An arginine stood in a loop of the target, a universal stress protein from Microbacteriaceae, bringing a positive charge to a site made up largely of nonpolar side chains on helices, strands and loops. The binder was a 66-residue minibinder. All structures and all changes in binding described here were computed, and none was checked by experiment.

Target sequence: MDQTTSTRTASVPAPVSTSPSRHVETYPLGDPRLLGIEPGSIVVGHDGSPGADAALEVALGLADDLGVPIAVIRTWSIFDAPNPAGFTFGYASSFPELATAVQKALGEDTAAATARHPDLRPQLREVRDVPEEALPRLSAGARMLVMGSRGLGSVRSALLGSVSASCVHRATCPVLIVPLHRS

Starting binder sequence: MSKKKPAAVLVVRGKDGRLRARRIPMNGNLYAIIIEYLRRADNNIFPDAEPIDDPDEIADLLEVRD

The predicted pose of the binder on its target:
């Protein structure tokens, strides 16, 4: 019969990432460390709009000139995601399948721009969240956050969208807002 | 008169916690100007950039005025 409880205070207070079975995430959704984004990267949001294309071109050029990494972020959620791959809401078999489709679309939408910058290796990341929450969090440790002034639904560059407004309020790095104007 | 020229807007937060913003012309000097302002912002130096207490003023910077 064992009645003695050993209350020896644990020797090791260091809670390392244990990651035994991919189960419980220890970081907030959209944490740059969880996404594997290199610290000091330029971070650019890309929702597939012409404004996002303009922002991406500027971000790539800045990353080249500064000699820093670049991460291209596309957010998605079941409620707000456009249907870029013919998703059937309510019939998606899992979030990994949706994430894979978003990642693929991001790669296709950015391929021409990244090809013009062959010395860069853009870190393409999908994030299941709304952009007003994800992008300010991803500004932690970023060199700069780059975005268009508006997203899908309008191509007018004179108005500040809700995502840009959130980032201006909440980002912890410099924010560059790029108008949709190419010539 | 049709004067609306597009500009990028660089927004930084100084060590005093206040936002500062600057219009940057979309011309051939775009990157050099941005890089210079980033370097000055790293040193908390904000030439020709007034503090902004109301983020709605950022939208005004996107609209070109005379």
């Amino acid at each position: 019969m064992d009645q003695t409880t050993s209350t020896r205070t644990a020797s090791v207070p260091a809670p390392v990432s244990t990651s035994p079975s991919r189960h419980v995430e220890t970081y907030p959704l959209g944490d740059p460390r969880l996404l594997g984004i290199e610290p000091g990267s330029i971070v650019v949001g890309h929702d597939g709009s012409p404004g996002a294309d303009a922002a991406l071109e500027v971000a790539l050029g800045l990353a080249d000139d500064l000699g820093v990494p670049i991460a291209v972020i596309r957010t998605w959620s079941i409620f707000d995601a456009p249907n870029p791959a013919g998703f059937t809401f309510g019939y998606a078999s899992s979030f990994p399948e949706l994430a894979t489709a978003v990642q693929k679309a991001l790669g296709e939408d950015t391929a021409a721009a990244t090809a013009r910058h062959p010395d860069l290796r853009p870190q393409l990341r999908e994030v299941r969240d709304v952009p007003e929450e994800a992008l300010p969090r991803l500004s932690a440790g970023a060199r700069m956050l780059v975005m268009g002034s508006r997203g899908l639904g309008s191509v007018r560059s004179a108005l500040l969208g809700s995502v840009s407004a959130s980032c201006v309020h909440r980002a912890t790095c410099p924010v560059l807002i790029v108008p949709l104007h190419r010539s | 008169m049709s004067k609306k020229k597009p500009a990028a807007v660089l927004v930084v937060r100084g060590k005093d916690g206040r936002l500062r913003a600057r219009r940057i012309p979309m011309n051939g000097n775009l990157y050099a100007i941005i890089i210079e302002y980033l370097r000055r912002a790293d040193n908390n130096i904000f030439p020709d950039a007034e503090p902004i207490d109301d983020p709605d003023e950022i939208a005004d910077l996107l609209e070109v005025r005379d």

In the starting model, the binder's first strand paired with a target strand through backbone hydrogen bonds, V9 to target I177 and V11 to target V175. The binder's first helix lay against the target helix running through V58, L62 and L66, and reached the arginine, R143. Its second helix met target L160, V168 and H169.

The first variant carried A32R, in the binder's first helix. Once it was introduced, the design became a weaker binder in the prediction. Neither alanine nor arginine made steady contact with the target. Further along the helix, binder I34 and Y37 gained contacts with target M144 and P174, while binder L38 left P174 and binder D42 lost its salt bridge to target R143. The helix may have settled differently, although nothing at position 32 showed why.

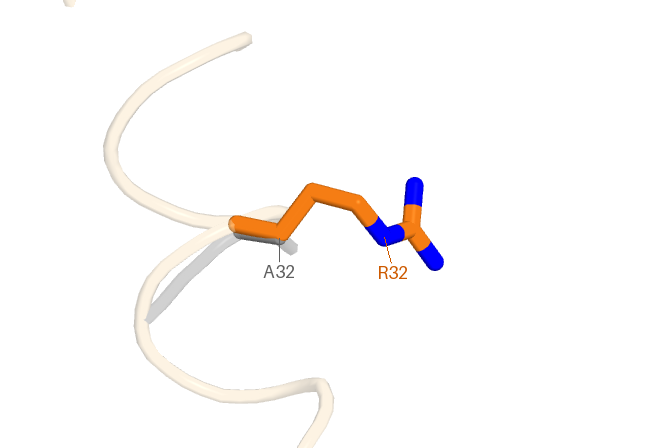
A32R, with no target residue near enough to draw; close-ups show the old side chain in gray, the new one in orange and target residues in blue. Here and below, any dashes link polar atoms that lie close in one sampled model; a bond that most other predictions lack is treated as absent in the text.

The Y31Q variant was compared with the best design so far, still the starting sequence, and its predicted binding was worse. The tyrosine, also in the first helix, had lain across target V58, G61, L62 and D65 and hydrogen-bonded to the backbone of target E57. Glutamine reached only L62 and D65, and the salt bridge to target R143 disappeared too. A flat ring can cover the shallow spot that a glycine leaves on a helix, which the smaller, flexible glutamine apparently could not do.

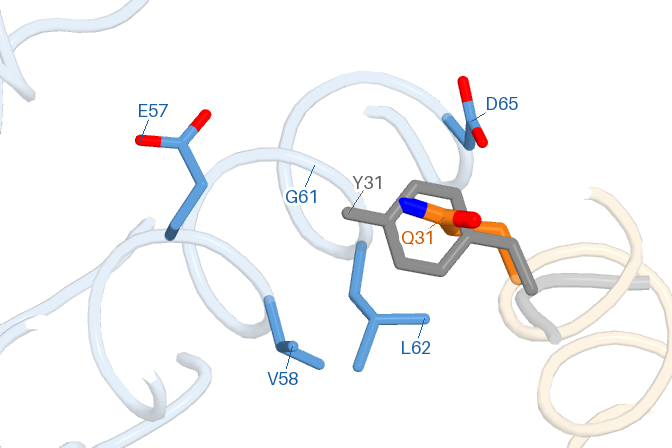
Y31Q beside target E57, V58, G61, L62 and D65.

Relative to the best design so far, V11I together with M26F was predicted to bind worse. In the binder's strand, isoleucine kept the valine's backbone hydrogen bond and its contact with target V168, and added packing against target V175 and I177. In a binder loop, phenylalanine extended the methionine's contact with target P179 to V58, V178 and H181. However, binder L38 and D42 both lost hold of target R143. The added bulk may have displaced the binder, but the two substitutions were not tested apart.

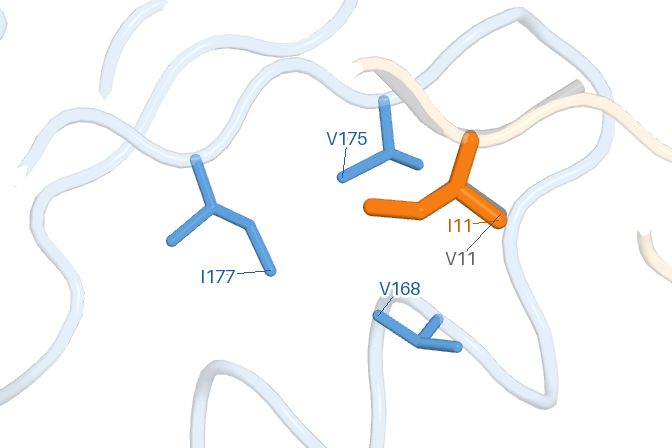
V11I with target V168, V175 and I177.

The I58V change, in the binder's second helix, was predicted to help binding. Valine packed against target L160 and V168 just as isoleucine had, with one carbon fewer. The gains came around it, where binder L19 met target V168, binder P55 met target A165, and binder A59 met target L159. A slightly smaller branched side chain plausibly let the helix sit closer while still filling this nonpolar spot. I58V was carried forward.

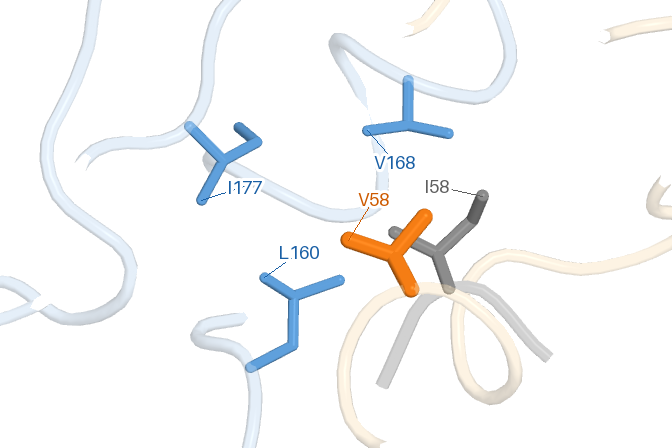
I58V among target L160, V168 and I177.

From what the model said, L62M in the binder likely had little effect on binding. The leucine, in the loop after the second helix, had rested on target I177. Methionine kept that contact and also reached target S149 and P179. A long, flexible nonpolar chain seemed an adequate stand-in for leucine, but its extra reach brought no clear benefit, and leucine stayed.

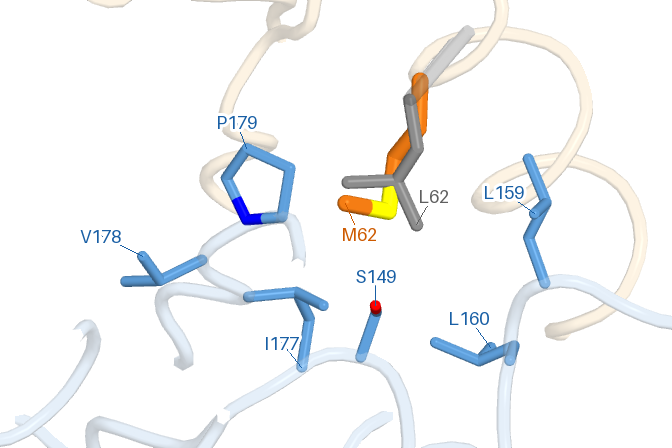
Binder L62M near target S149, L159, L160, I177, V178 and P179.

With Y31R in place, the design was expected to be a much weaker binder. Arginine formed a salt bridge with target D65 and still touched target G61 and L62, but it gave up the tyrosine's contact with target V58 and the hydrogen bond to the E57 backbone. Binder L19 and P55 also lost the contacts they had gained with I58V. An ion pair near the surface competes with water, and this one apparently fell far short of replacing the ring.

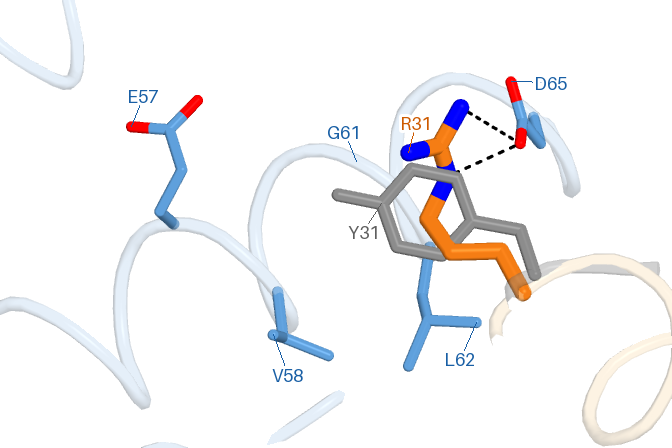
Y31R alongside target E57, V58, G61, L62 and D65.

The binder's L62A variant was set against the best design so far, and its computed binding was far worse. Where leucine had packed against target I177, alanine only grazed I177 and P179, and the salt bridge from binder D42 was lost as well. Since methionine had been tolerated, the position seemed to need a nonpolar side chain long enough to cover this end of the target strand.

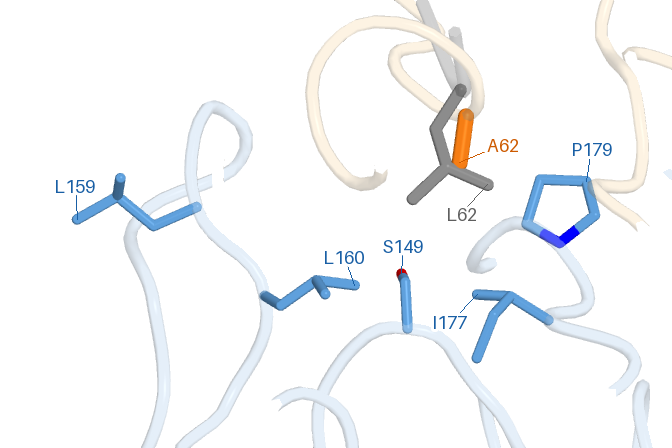
Binder L62A with target S149, L159, L160, I177 and P179.

Compared with the best design so far, the variant with D53R and A59G was expected to bind worse. Binder position 53, in a loop, had no steady target contact with either charge. In the second helix, the alanine had touched target L159, whereas glycine merely brushed target L160. New contacts from binder A8 to target L176 and binder E63 to target L159 did not rescue the variant. Glycine removes a methyl group and tends to loosen helices, a possible cause, though the charge reversal could also have contributed.

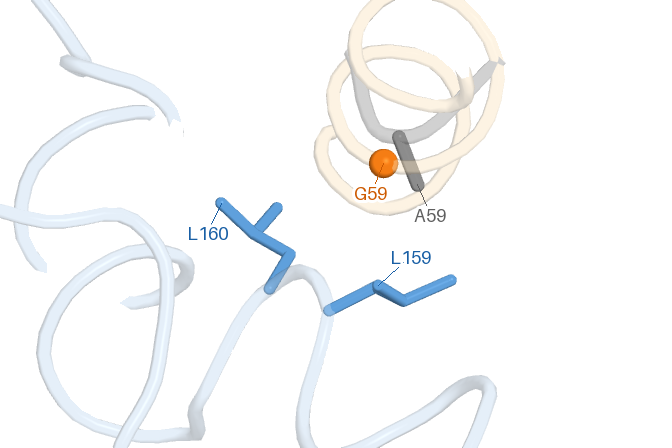
A59G next to target L159 and L160.

The D66Q change, at the binder's C terminus, was about neutral for predicted binding. Neither side chain engaged the target steadily, and the only difference elsewhere was that binder L19 slipped off target V168. The charge at this end appeared to matter little, and the aspartate was kept.

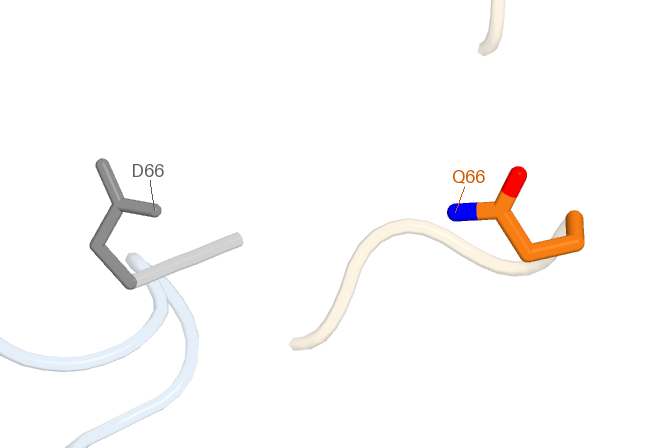
D66Q, with the old binder overlaid on the new pose and no target residue close enough to show.

According to the model, D42F likely diminished binding greatly. The aspartate, in the binder's first helix, had formed the salt bridge with target R143. Phenylalanine found no steady partner, even though aromatic rings can stack on arginine. The substitution removed the charge pairing directly and probably left a nonpolar ring exposed to water, which suggested that the lost bridge could also have mattered in earlier variants.

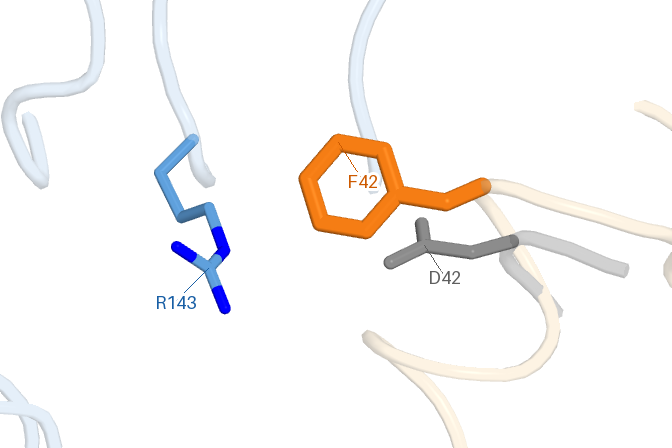
D42F and target R143.

Once A8V and P55M were introduced, the design was predicted to bind about as tightly as before. In the binder's strand, valine packed against target L176 and V178, which alanine had only skimmed. In the second helix, methionine met the same target residues as proline, A165, V168 and H169. Binder Y31 and L62 gained contacts with target D65 and L160, but binder M26 and L30 let go of target P179 and V58. Gains and losses may have cancelled, and neither substitution was kept.

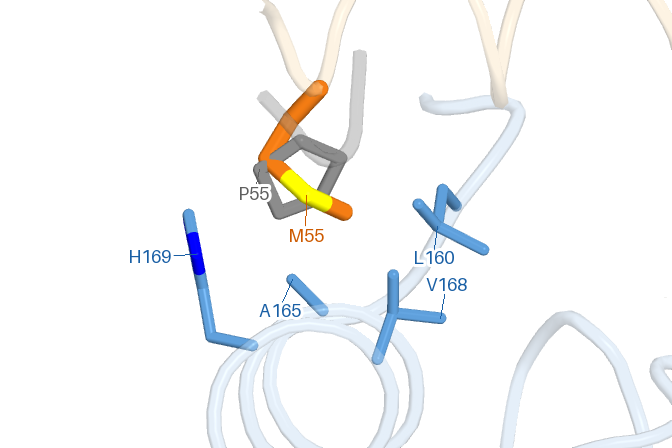
P55M with target L160, A165, V168 and H169.

A variant combining P6L and M26L, both in binder loops, was judged by the model to bind far worse than the best design so far. Leucine at position 6 packed against target P179 and H181, which the proline had touched only lightly in that design. Leucine at position 26 kept the methionine's contact with P179. The losses lay along the first helix, where binder L30, L38 and D42 parted from target V58, P174 and R143, respectively. The local contacts did not explain this, and neither substitution could be singled out.

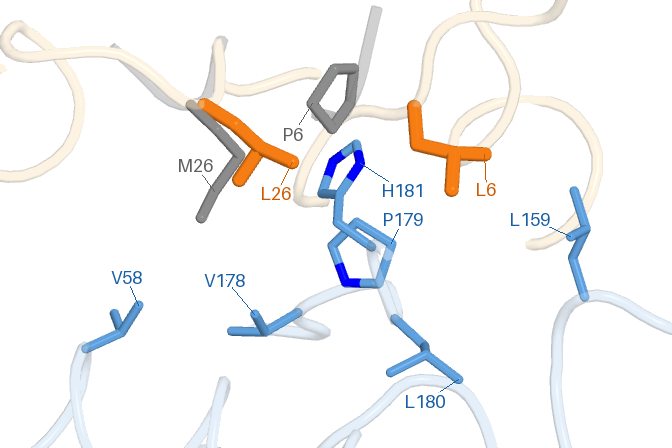
P6L and M26L with target V58, L159, V178, P179, L180 and H181.

Relative to the best design so far, I34A with D56Q was predicted to bind better. In the first helix, the isoleucine had packed against target L62 and L176, while alanine barely reached L62. In the second helix, the aspartate had made no steady contact, but glutamine lay against target L159 and L160 and hydrogen-bonded to the L160 backbone. Binder Y31 also gained target D65, and binder V58 gained target I177. Glutamine is longer and uncharged, and its amide can donate a hydrogen bond, so it seemed to suit this leucine-rich loop. The smaller alanine might equally have eased the fit of the first helix, so the credit could not be divided. Both were carried forward alongside I58V.

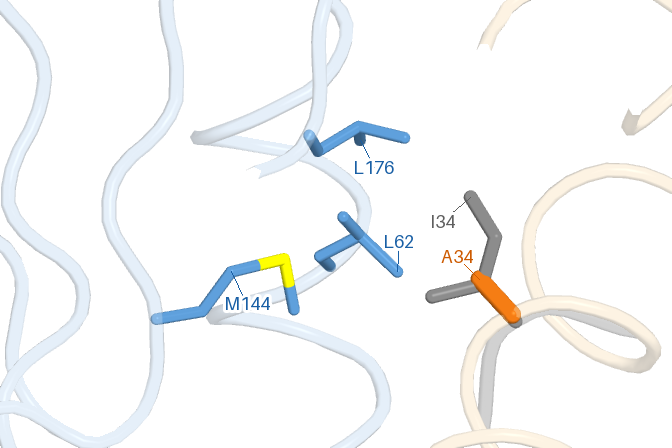
I34A near target L62, M144 and L176.

The binder's V58A change was predicted to hurt binding badly. Valine had packed against target L160, V168 and I177, and alanine retained only a faint touch on L160. Taken with I58V, this suggested a narrow size preference, with isoleucine a little too large and alanine too small to fill the space.

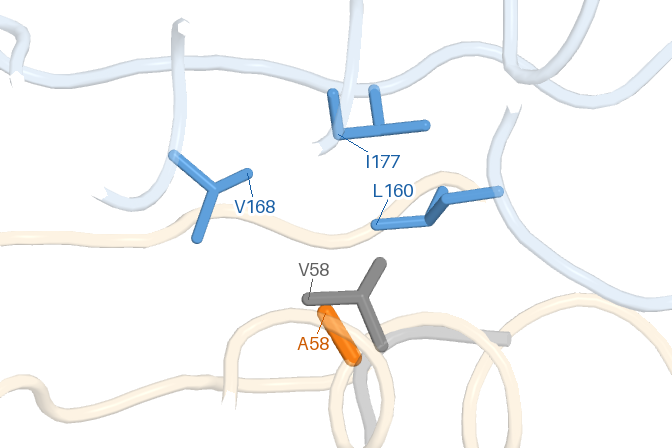
Binder V58A among target L160, V168 and I177.

By the model's account, Y31W likely weakened binding sharply. Tryptophan still covered target V58, G61 and L62 but lost the tyrosine's contact with target D65. Along the same helix, binder I35 left target L62, binder L38 traded target P174 for L66, and the salt bridge to R143 was gone. The larger ring probably shifted the helix. After glutamine, arginine and now tryptophan, the particular size and shape of tyrosine seemed to count for more than aromatic character alone.

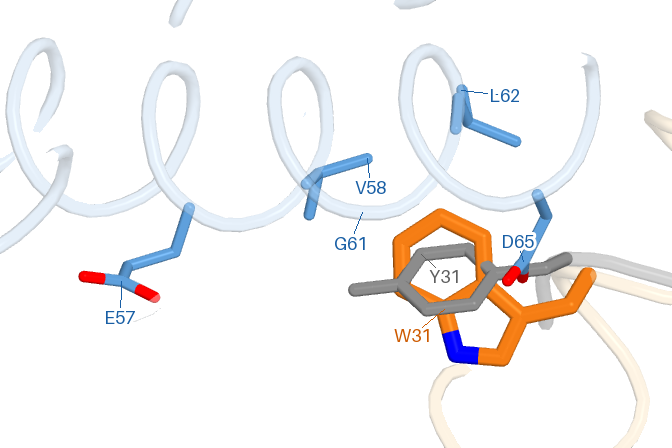
Y31W against target E57, V58, G61, L62 and D65.

When Q56V and L62I were introduced into the binder, it became a far weaker binder in the prediction. Valine lost the glutamine's packing on target L159 and L160 and its backbone hydrogen bond. Isoleucine kept the leucine's contact with target I177 but not with P179. Binder Y31, I35 and L38 also lost contacts. Both new side chains branch close to the backbone and may have lacked the reach, although their separate costs were unknown.

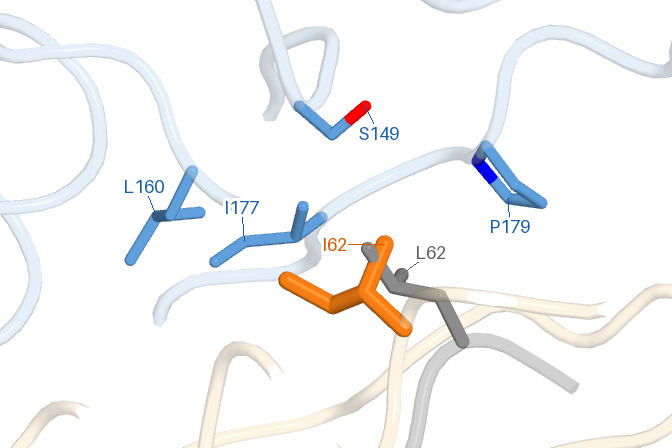
Binder L62I with target S149, L160, I177 and P179.

The best design overall carried I34A, D56Q and I58V. It was predicted to bind far better than the starting design, and its interface was modelled with confidence.

Final binder sequence: MSKKKPAAVLVVRGKDGRLRARRIPMNGNLYAIAIEYLRRADNNIFPDAEPIDDPQEVADLLEVRD

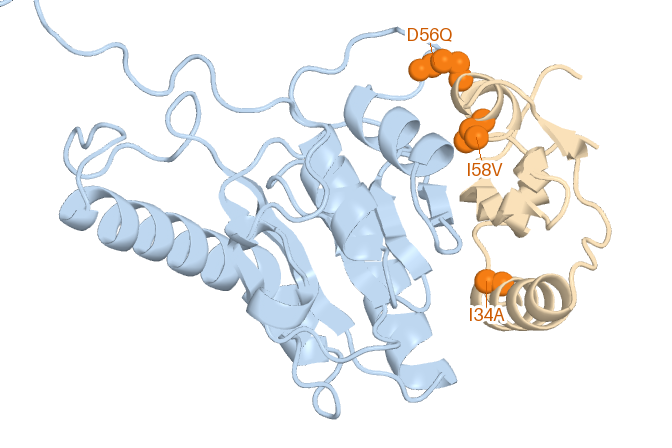
The final complex, with the target in pale blue, the binder in pale orange and the side chains that differ from the start as orange spheres.

The predictions favored a binder that retained the strand pairing with target V175 and I177 and placed well-fitted side chains on either side of it. On the first helix, they favored tyrosine at binder position 31 over target V58, G61, L62 and D65, and aspartate at 42 opposite target R143. On the other side, they favored valine at binder position 58 among target L160, V168 and I177, and leucine or methionine at 62 over target I177 and P179. Glutamine at 56, reaching the target's L159 and L160, was favored together with alanine at 34, though only as a pair.

The predictions argued against glutamine, arginine or tryptophan at binder position 31, phenylalanine at 42, and alanine at 58 or 62. Larger side chains that simply touched more of the target gave no predicted advantage, particularly when the first helix lost its contacts around target R143 and P174.